# Minibinder design review: 6,7-dimethyl-8-ribityllumazine synthase

The target was 6,7-dimethyl-8-ribityllumazine synthase from Alphaproteobacteria.

Target sequence: MDSSLKSVLIVEAKFYPEISIDLADGAISVLDAKGFSFERVEVPGIFEIPQATKMFWESGSFCGSISLGCVIRGETDHYDHICREVSRKLMDLALEFRMPYGFGLITCENMEQARVRADKKQKDVGGRAAKACTTMISLKSRSY

Starting binder: NSAEELLEIARFAVLLLRNRINQVREAEEEDGDDEDDAADAAQDQEFLRLMADSFEQYIRRSGSPSLIKAFRELAGLQ

All structures and outcomes here were computed predictions, not laboratory measurements.

## 1. E8R+F12W+L50Y

Introducing E8R+F12W+L50Y kept predicted affinity about the same, so the starting design remained the template for further mutations. Binder Arg8 replaced a salt bridge to target Arg98 with a close pairing of like charges. Trp12 added hydrogen bonds to the target backbone at Ala94 and Met99, while Tyr50 bonded to it at Arg84 but left target Arg88 and Met91. Gains and losses may have cancelled.

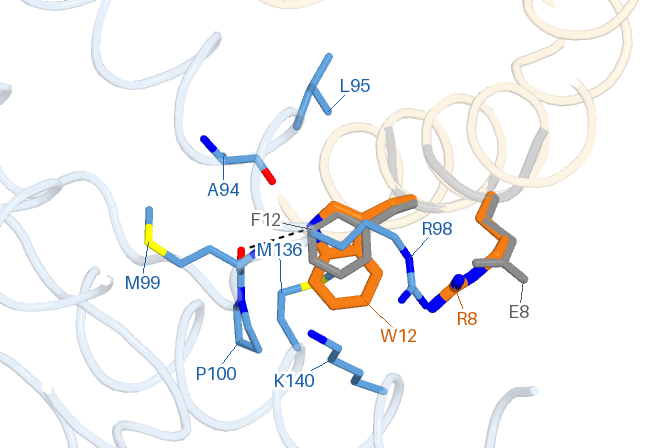
F12W and E8R near target Ala94, Arg98 and Met99, with old side chains gray, new ones orange and target residues blue. Throughout, dashed lines are the polar contacts of just the one model drawn; only those that persist from model to model count as bonds in the text.

## 2. L50A+M51V+R61K

The model indicated that L50A+M51V+R61K greatly weakened the interface. Binder Leu50 had spanned target Arg84, Arg88 and Met91, whereas Ala50 reached only Ser87. Val51 still met target Met91, but Lys61 dropped the salt bridge to target Asp92. Lost hydrophobic coverage and charge pairing probably both contributed.

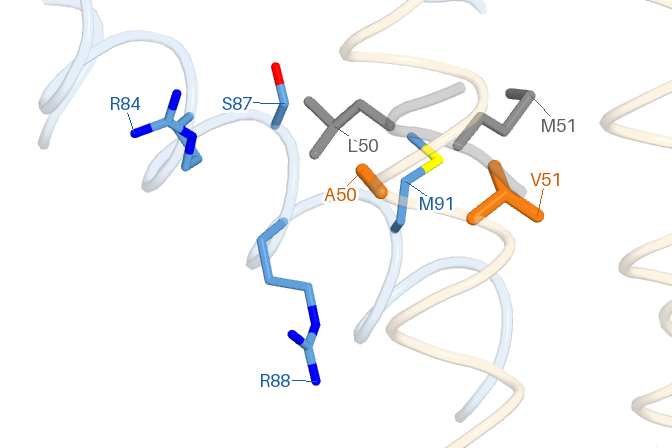
L50A and M51V beside target Arg84, Ser87, Arg88 and Met91.

## 3. D37E+L50Y

With D37E+L50Y, the binder was expected to bind less avidly. Its Glu37 preserved the salt bridge to target Lys123, but Tyr50 again abandoned target Arg88 and Met91, which also lost contacts from binder Asp53 and Ser54, respectively. Tyrosine may have fitted this helix poorly, although candidate 1 had tolerated it alongside different mutations.

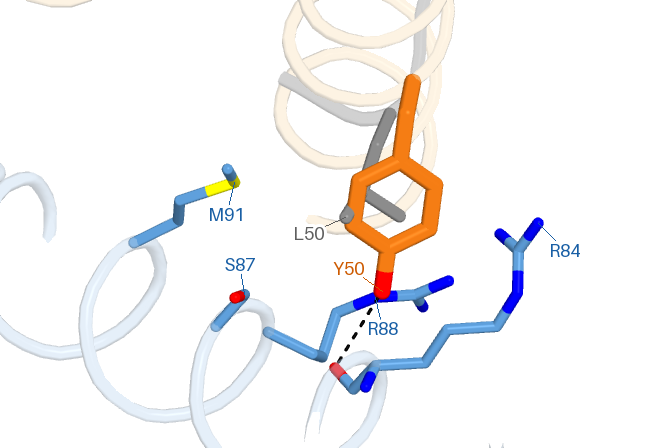
L50Y beside target Arg84, Arg88 and Met91.

## 4. L16F+Q23I+E30A

Swapping in L16F+Q23I+E30A left a weaker predicted binder. Phe16 reached beyond target Met136 to Met91, Ala94 and Tyr101, yet binder Phe12, Leu15 and Leu50 each lost a packing partner, suggesting that the rigid ring unsettled its surroundings. Ile23 exchanged a hydrogen bond to the backbone of target Arg128 for packing against Ala132, and Ala30 removed only a glancing contact.

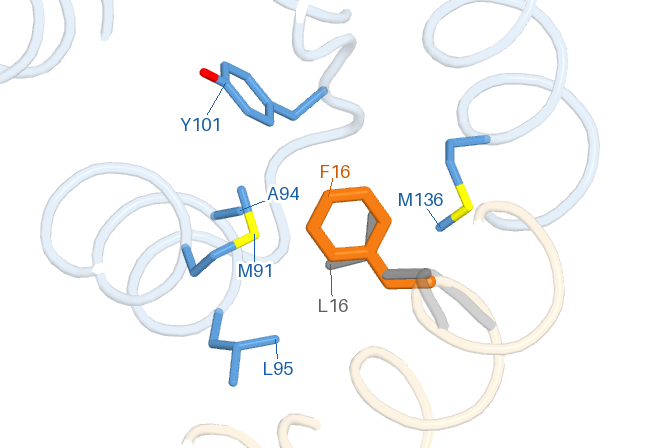
L16F among target Met91, Ala94, Tyr101 and Met136.

## 5. N1R+D40F+Q57K

Introducing N1R+D40F+Q57K raised predicted affinity, and this candidate became the template. Binder Asp40 had formed salt bridges with target Arg117 and Lys123; Phe40 instead lay against both and Val125, while binder Asp36 engaged target Arg117 and Gln113. Long basic side chains offer nonpolar surface, which plausibly suited the ring. Binder Arg1 and Lys57 only grazed target Glu96 and Asp92, and binder Arg61 lost its salt bridge. No mutation was isolated as the cause.

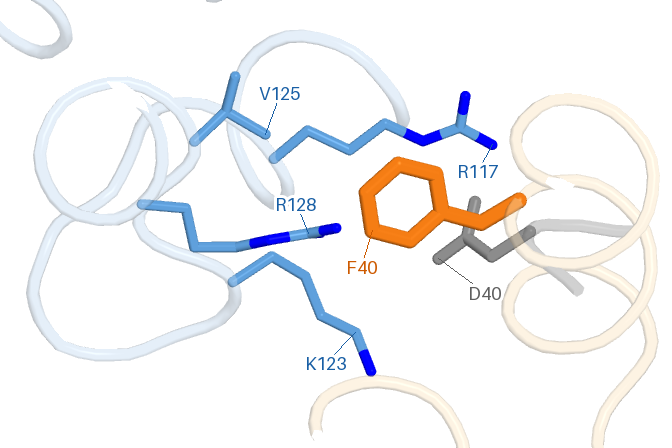
D40F near target Arg117, Lys123 and Val125.

## 6. E5P+L50V

According to the model, E5P+L50V weakened the interface severely. Binder Pro5 removed a salt bridge to target Arg98 and, lacking a backbone amide hydrogen, may have disturbed the first helix. The shorter Val50 retained target Arg88 but lost Arg84 and Met91, echoing the reduced coverage seen with alanine.

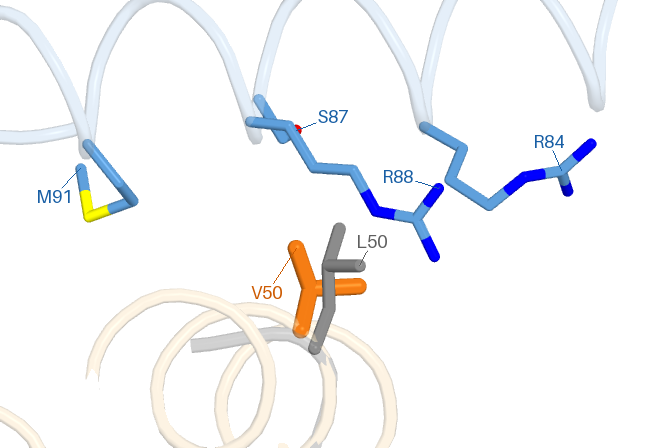
L50V facing target Arg84, Arg88 and Met91.

## 7. R1H+D37W+F55L

With R1H+D37W+F55L, the binder was predicted to bind far less avidly. Neither His1 nor Trp37 held a lasting contact, and replacing Asp37 removed its salt bridge to target Lys123. Binder Leu55 kept target Leu95 but, unlike phenylalanine, missed Met91. The lost charge pair, the thinner packing or both could have been responsible.

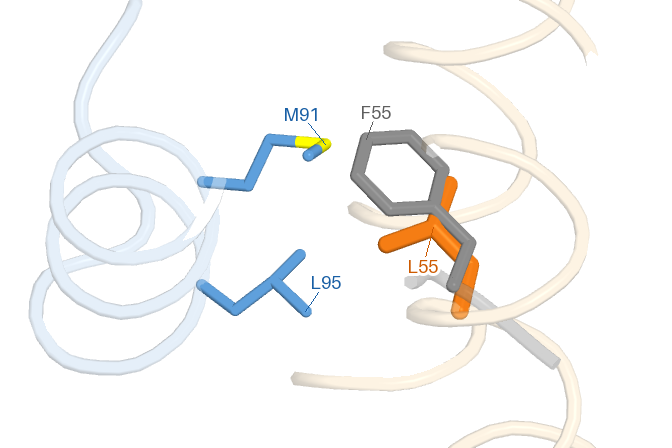
F55L beside target Met91 and Leu95.

## 8. F12Y+D37F+F47L

Swapping in F12Y+D37F+F47L produced a much weaker binder in the prediction. Phe37 forfeited the salt bridge to target Lys123, and Leu47 kept target Phe103 but lost Met91, a pattern resembling candidate 7. Binder Tyr12 gained target Leu95 and a hydrogen bond to the Met99 backbone while giving up Pro100 and Lys140.

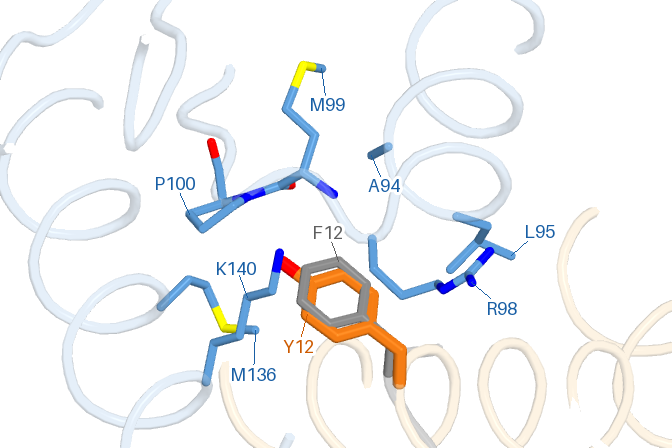
F12Y near target Leu95, Met99, Pro100 and Lys140.

## 9. L16M+S54T

Introducing L16M+S54T raised computed affinity, and both mutations joined the template. Binder Met16 kept target Met136 and added Ala94 and Tyr101, its flexible chain perhaps settling in more easily than phenylalanine had. Where binder Ser54 had only brushed target Arg88 and Met91, Thr54, larger by a methyl group, hydrogen-bonded to the former and packed against the latter. Their contributions were not separated.

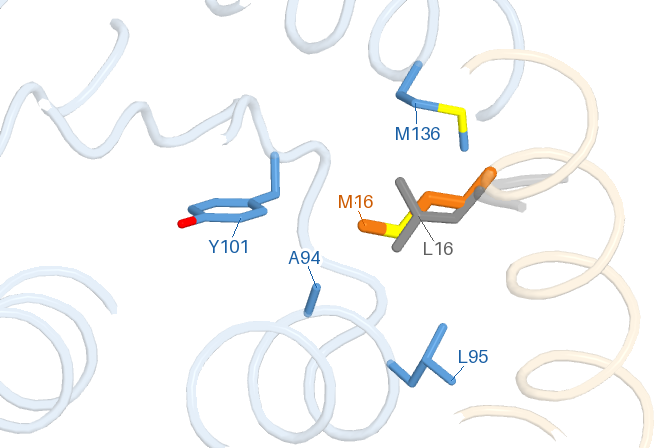
L16M among target Ala94, Tyr101 and Met136.

## 10. L15A+R60L

The model found the interface much weaker with L15A+R60L. Direct contacts did not explain this: binder Ala15 still touched target Met136, and position 60 had no stable partner before or after. Elsewhere, binder Lys57 and Tyr58 lost polar bonds to target Asp92, and Phe12 left target Lys140, so the effect may have been indirect.

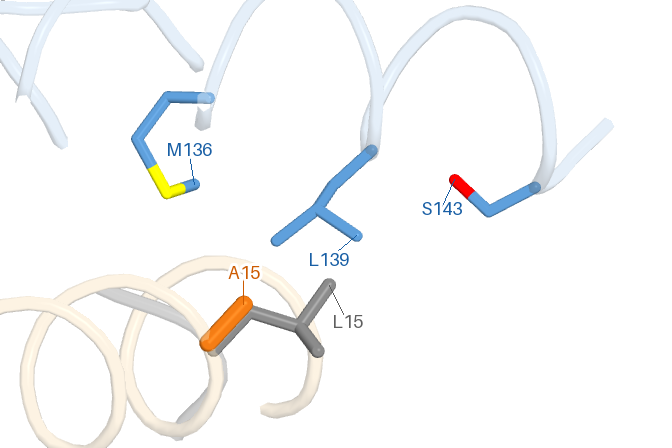
L15A near target Met136, Leu139 and Ser143.

## 11. Q23G+A39M+M51L

With Q23G+A39M+M51L, less avid binding was expected. Binder Gly23 lost the hydrogen bond to the backbone of target Arg128, and glycine also tends to loosen helices. Met39 found target Glu109. Leu51 stayed against target Met91, but binder Leu50 and Thr54 came away from it, possibly adding to the cost.

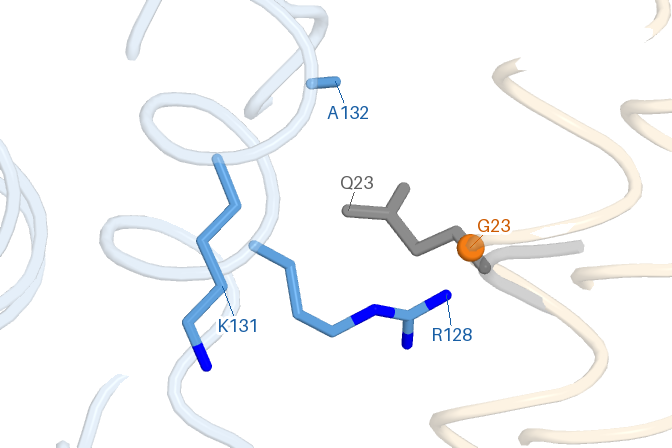
Q23G beside target Arg128, Lys131 and Ala132.

## 12. E8V+I9V+D36N

Swapping in E8V+I9V+D36N gave a weaker modelled binder. Val8 touched target Arg98 without the former salt bridge, and Val9 no longer reached target Leu95. Neutral Asn36 offered target Arg117 a hydrogen bond in place of a salt bridge and lost Gln113. Each mutation gave something up, so the penalty may have been shared.

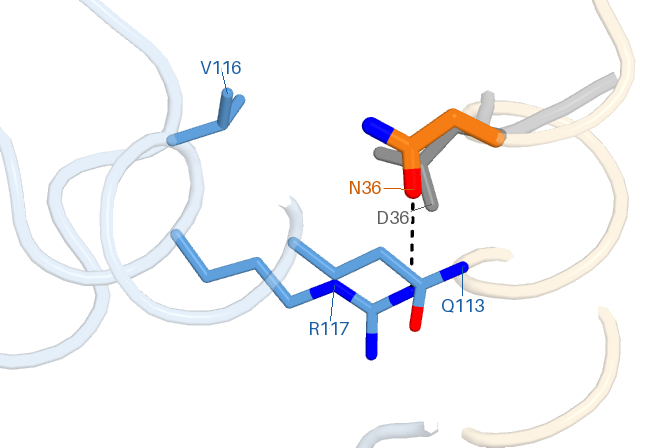
D36N near target Gln113 and Arg117.

## 13. D37I+T54Y

Introducing D37I+T54Y sharply lowered predicted affinity. Binder Ile37 could not pair with target Lys123. Tyr54 kept target Met91 but moved its hydrogen bond from Arg88 to Asp92. The missing charge was a recurring suspect, although the bulky ring could also have shifted the binder's fit.

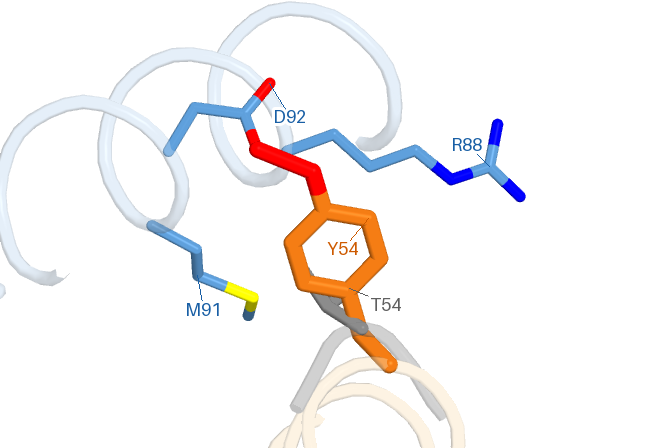
T54Y beside target Arg88, Met91 and Asp92.

## 14. Q23I+D31G

In the model, Q23I+D31G left the interface about as strong, and the template was unchanged. Binder Ile23 lost glutamine's hydrogen bond but rested against target Arg128 and Ala132, packing that may have compensated where glycine could not. Gly31, in the binder's loop, gave up a salt bridge to target Lys123 with no evident net cost.

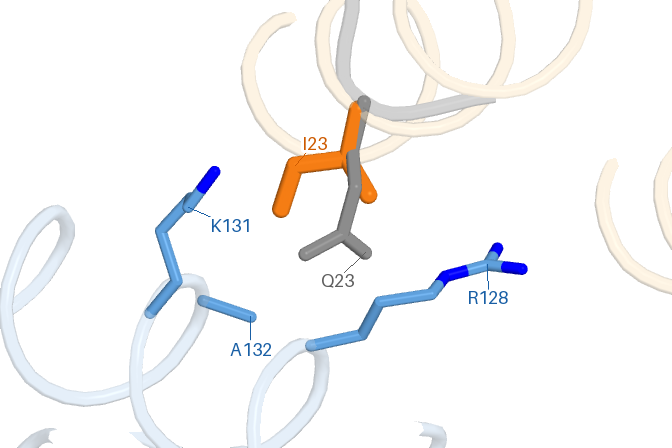
Q23I beside target Arg128 and Ala132.

## 15. Q23I+Q43D

With Q23I+Q43D, the binder was expected to bind much as before, and neither mutation was retained. Ile23 repeated its packing against target Arg128 and Ala132. Binder Asp43 replaced hydrogen bonds to target Thr107 and Arg117 with a salt bridge to Arg117, apparently a fair exchange on this basic surface.

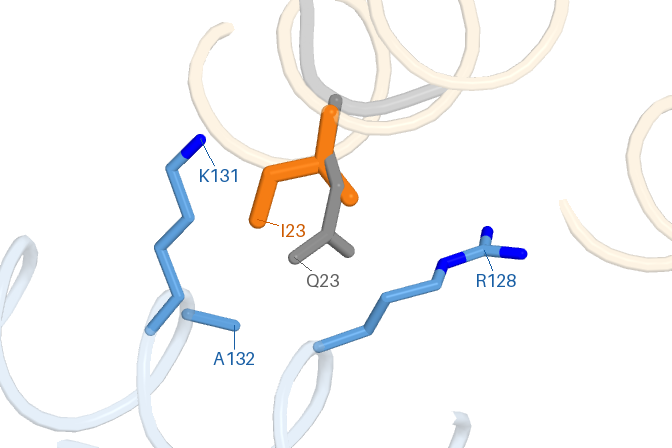
Q23I facing target Arg128, Lys131 and Ala132.

## 16. Q23I+Q43D+F47M

Swapping in Q23I+Q43D+F47M left a predicted binder about as good as the template, which stayed in place. Only F47M distinguished this candidate from the previous one, so methionine appeared tolerated. Binder Met47 kept target Met91 and Phe103 and added Ser87. Since leucine had missed Met91, reach may have mattered more here than aromaticity.

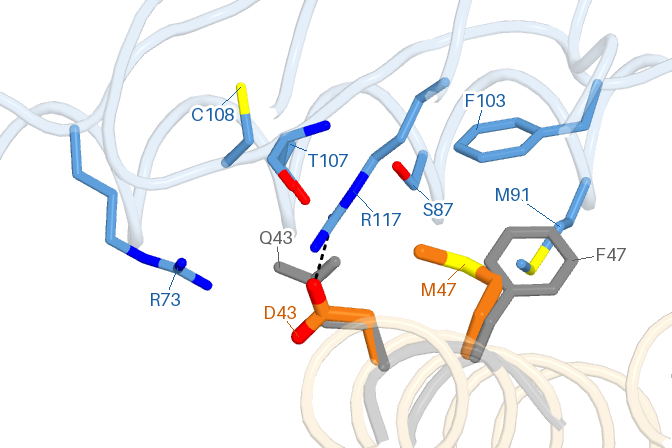
F47M and Q43D near target Met91, Phe103, Thr107 and Arg117.

## 17. F12E+A39Q+F40Q

Introducing F12E+A39Q+F40Q roughly maintained computed affinity and did not change the template. Binder Glu12 lost target Met99, Pro100 and Met136 but formed a salt bridge with Arg98 and a hydrogen bond with Tyr144. Gln39 and Gln40 hydrogen-bonded to target Gln113 and Arg117, respectively. Polar bonds seemingly offset the lost aromatic packing.

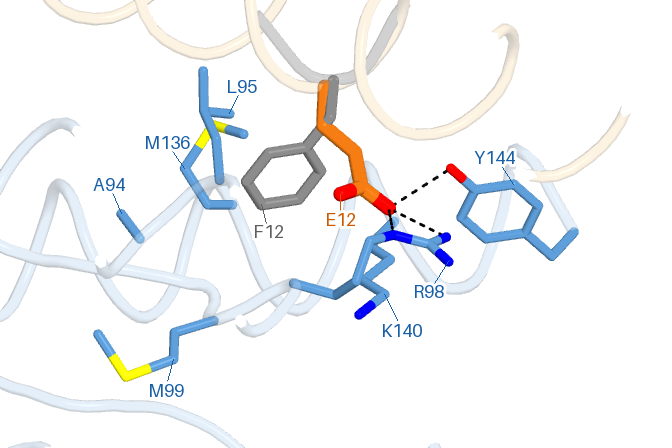
F12E near target Arg98, Lys140 and Tyr144.

## 18. L15I+A27I+Y58F

The model suggested that L15I+A27I+Y58F weakened the interface. Binder Ile15 and Ile27 added packing against target Leu139 and Arg128, respectively. Phe58 retained target Leu95 but, without tyrosine's hydroxyl, lost the hydrogen bonds to Asp92 and Glu96. Binder Arg1 also released target Glu96, so polar losses may have outweighed the added packing.

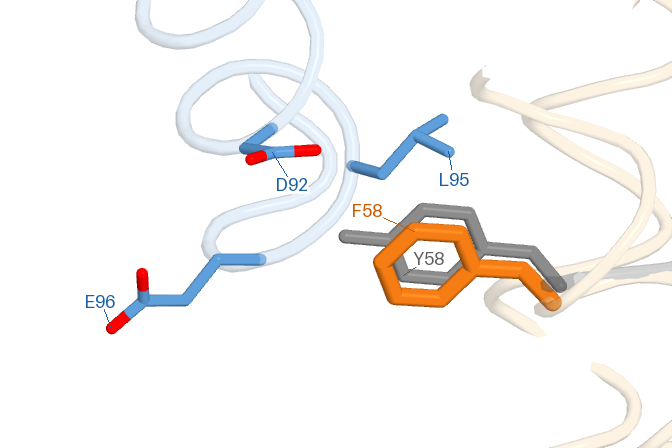
Y58F beside target Asp92, Leu95 and Glu96.

## 19. F12E+D37A+D53P

With F12E+D37A+D53P, the binder was predicted to bind less avidly. Its Glu12 made the same contacts as in candidate 17, shifting suspicion to the other mutations. Ala37 and Pro53 lost salt bridges to target Lys123 and Arg88, respectively, and proline may also have distorted the binder's second helix.

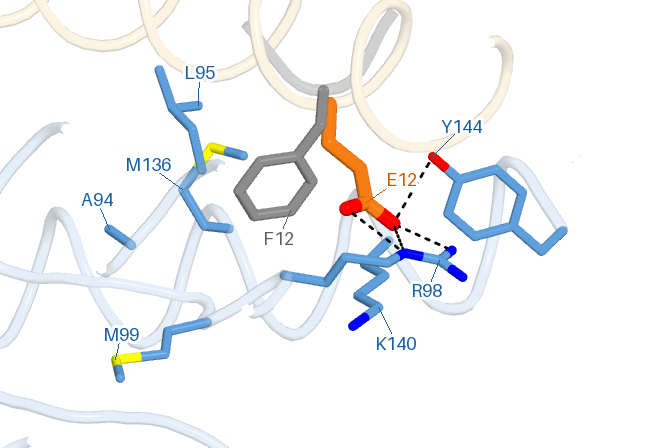
F12E beside target Arg98, Lys140 and Tyr144.

## The final design and what the predictions favored

Candidate 9 was the best overall, carrying N1R+L16M+D40F+S54T+Q57K. Its interface was confidently modelled and predicted to be far better than that of the starting design.

Final binder: RSAEELLEIARFAVLMLRNRINQVREAEEEDGDDEDDAAFAAQDQEFLRLMADTFEKYIRRSGSPSLIKAFRELAGLQ

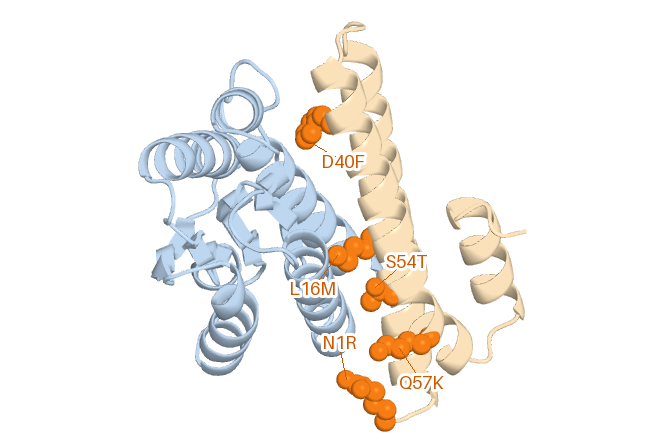
The final complex, with the target pale blue, the binder pale orange and side chains that differ from the start as orange spheres.

The predictions favored hydrophobic coverage of target Met91 and Leu95, supplied by binder Ile9, Ala13, Phe47, Leu50, Met51 and Phe55, with flexible Met16 reaching target Ala94, Tyr101 and Met136. Methionine also served at binder position 47. Bordering this patch, binder Thr54 and Tyr58 combined packing with hydrogen bonds, the first to target Arg88 and the second to target Asp92 and Glu96.

Around this core, the favored design placed acids opposite the target's basic residues: binder Glu5 and Glu8 at Arg98, Asp36 at Arg117, Asp37 at Lys123 and Asp53 at Arg88. Every candidate replacing Asp37 fared worse, even with glutamate, though each carried other mutations too. Binder positions 12 and 40 accepted either aromatic packing or suitable polar bonds in some combinations, and positions 23, 31 and 43 also allowed change.

The predictions argued against shortening binder Leu50, uncovering target Met91, removing the helical acids that faced target Lys123 and Arg88, and putting proline or glycine into the binder's helices. Because the mutations came in groups, these preferences remained inferences.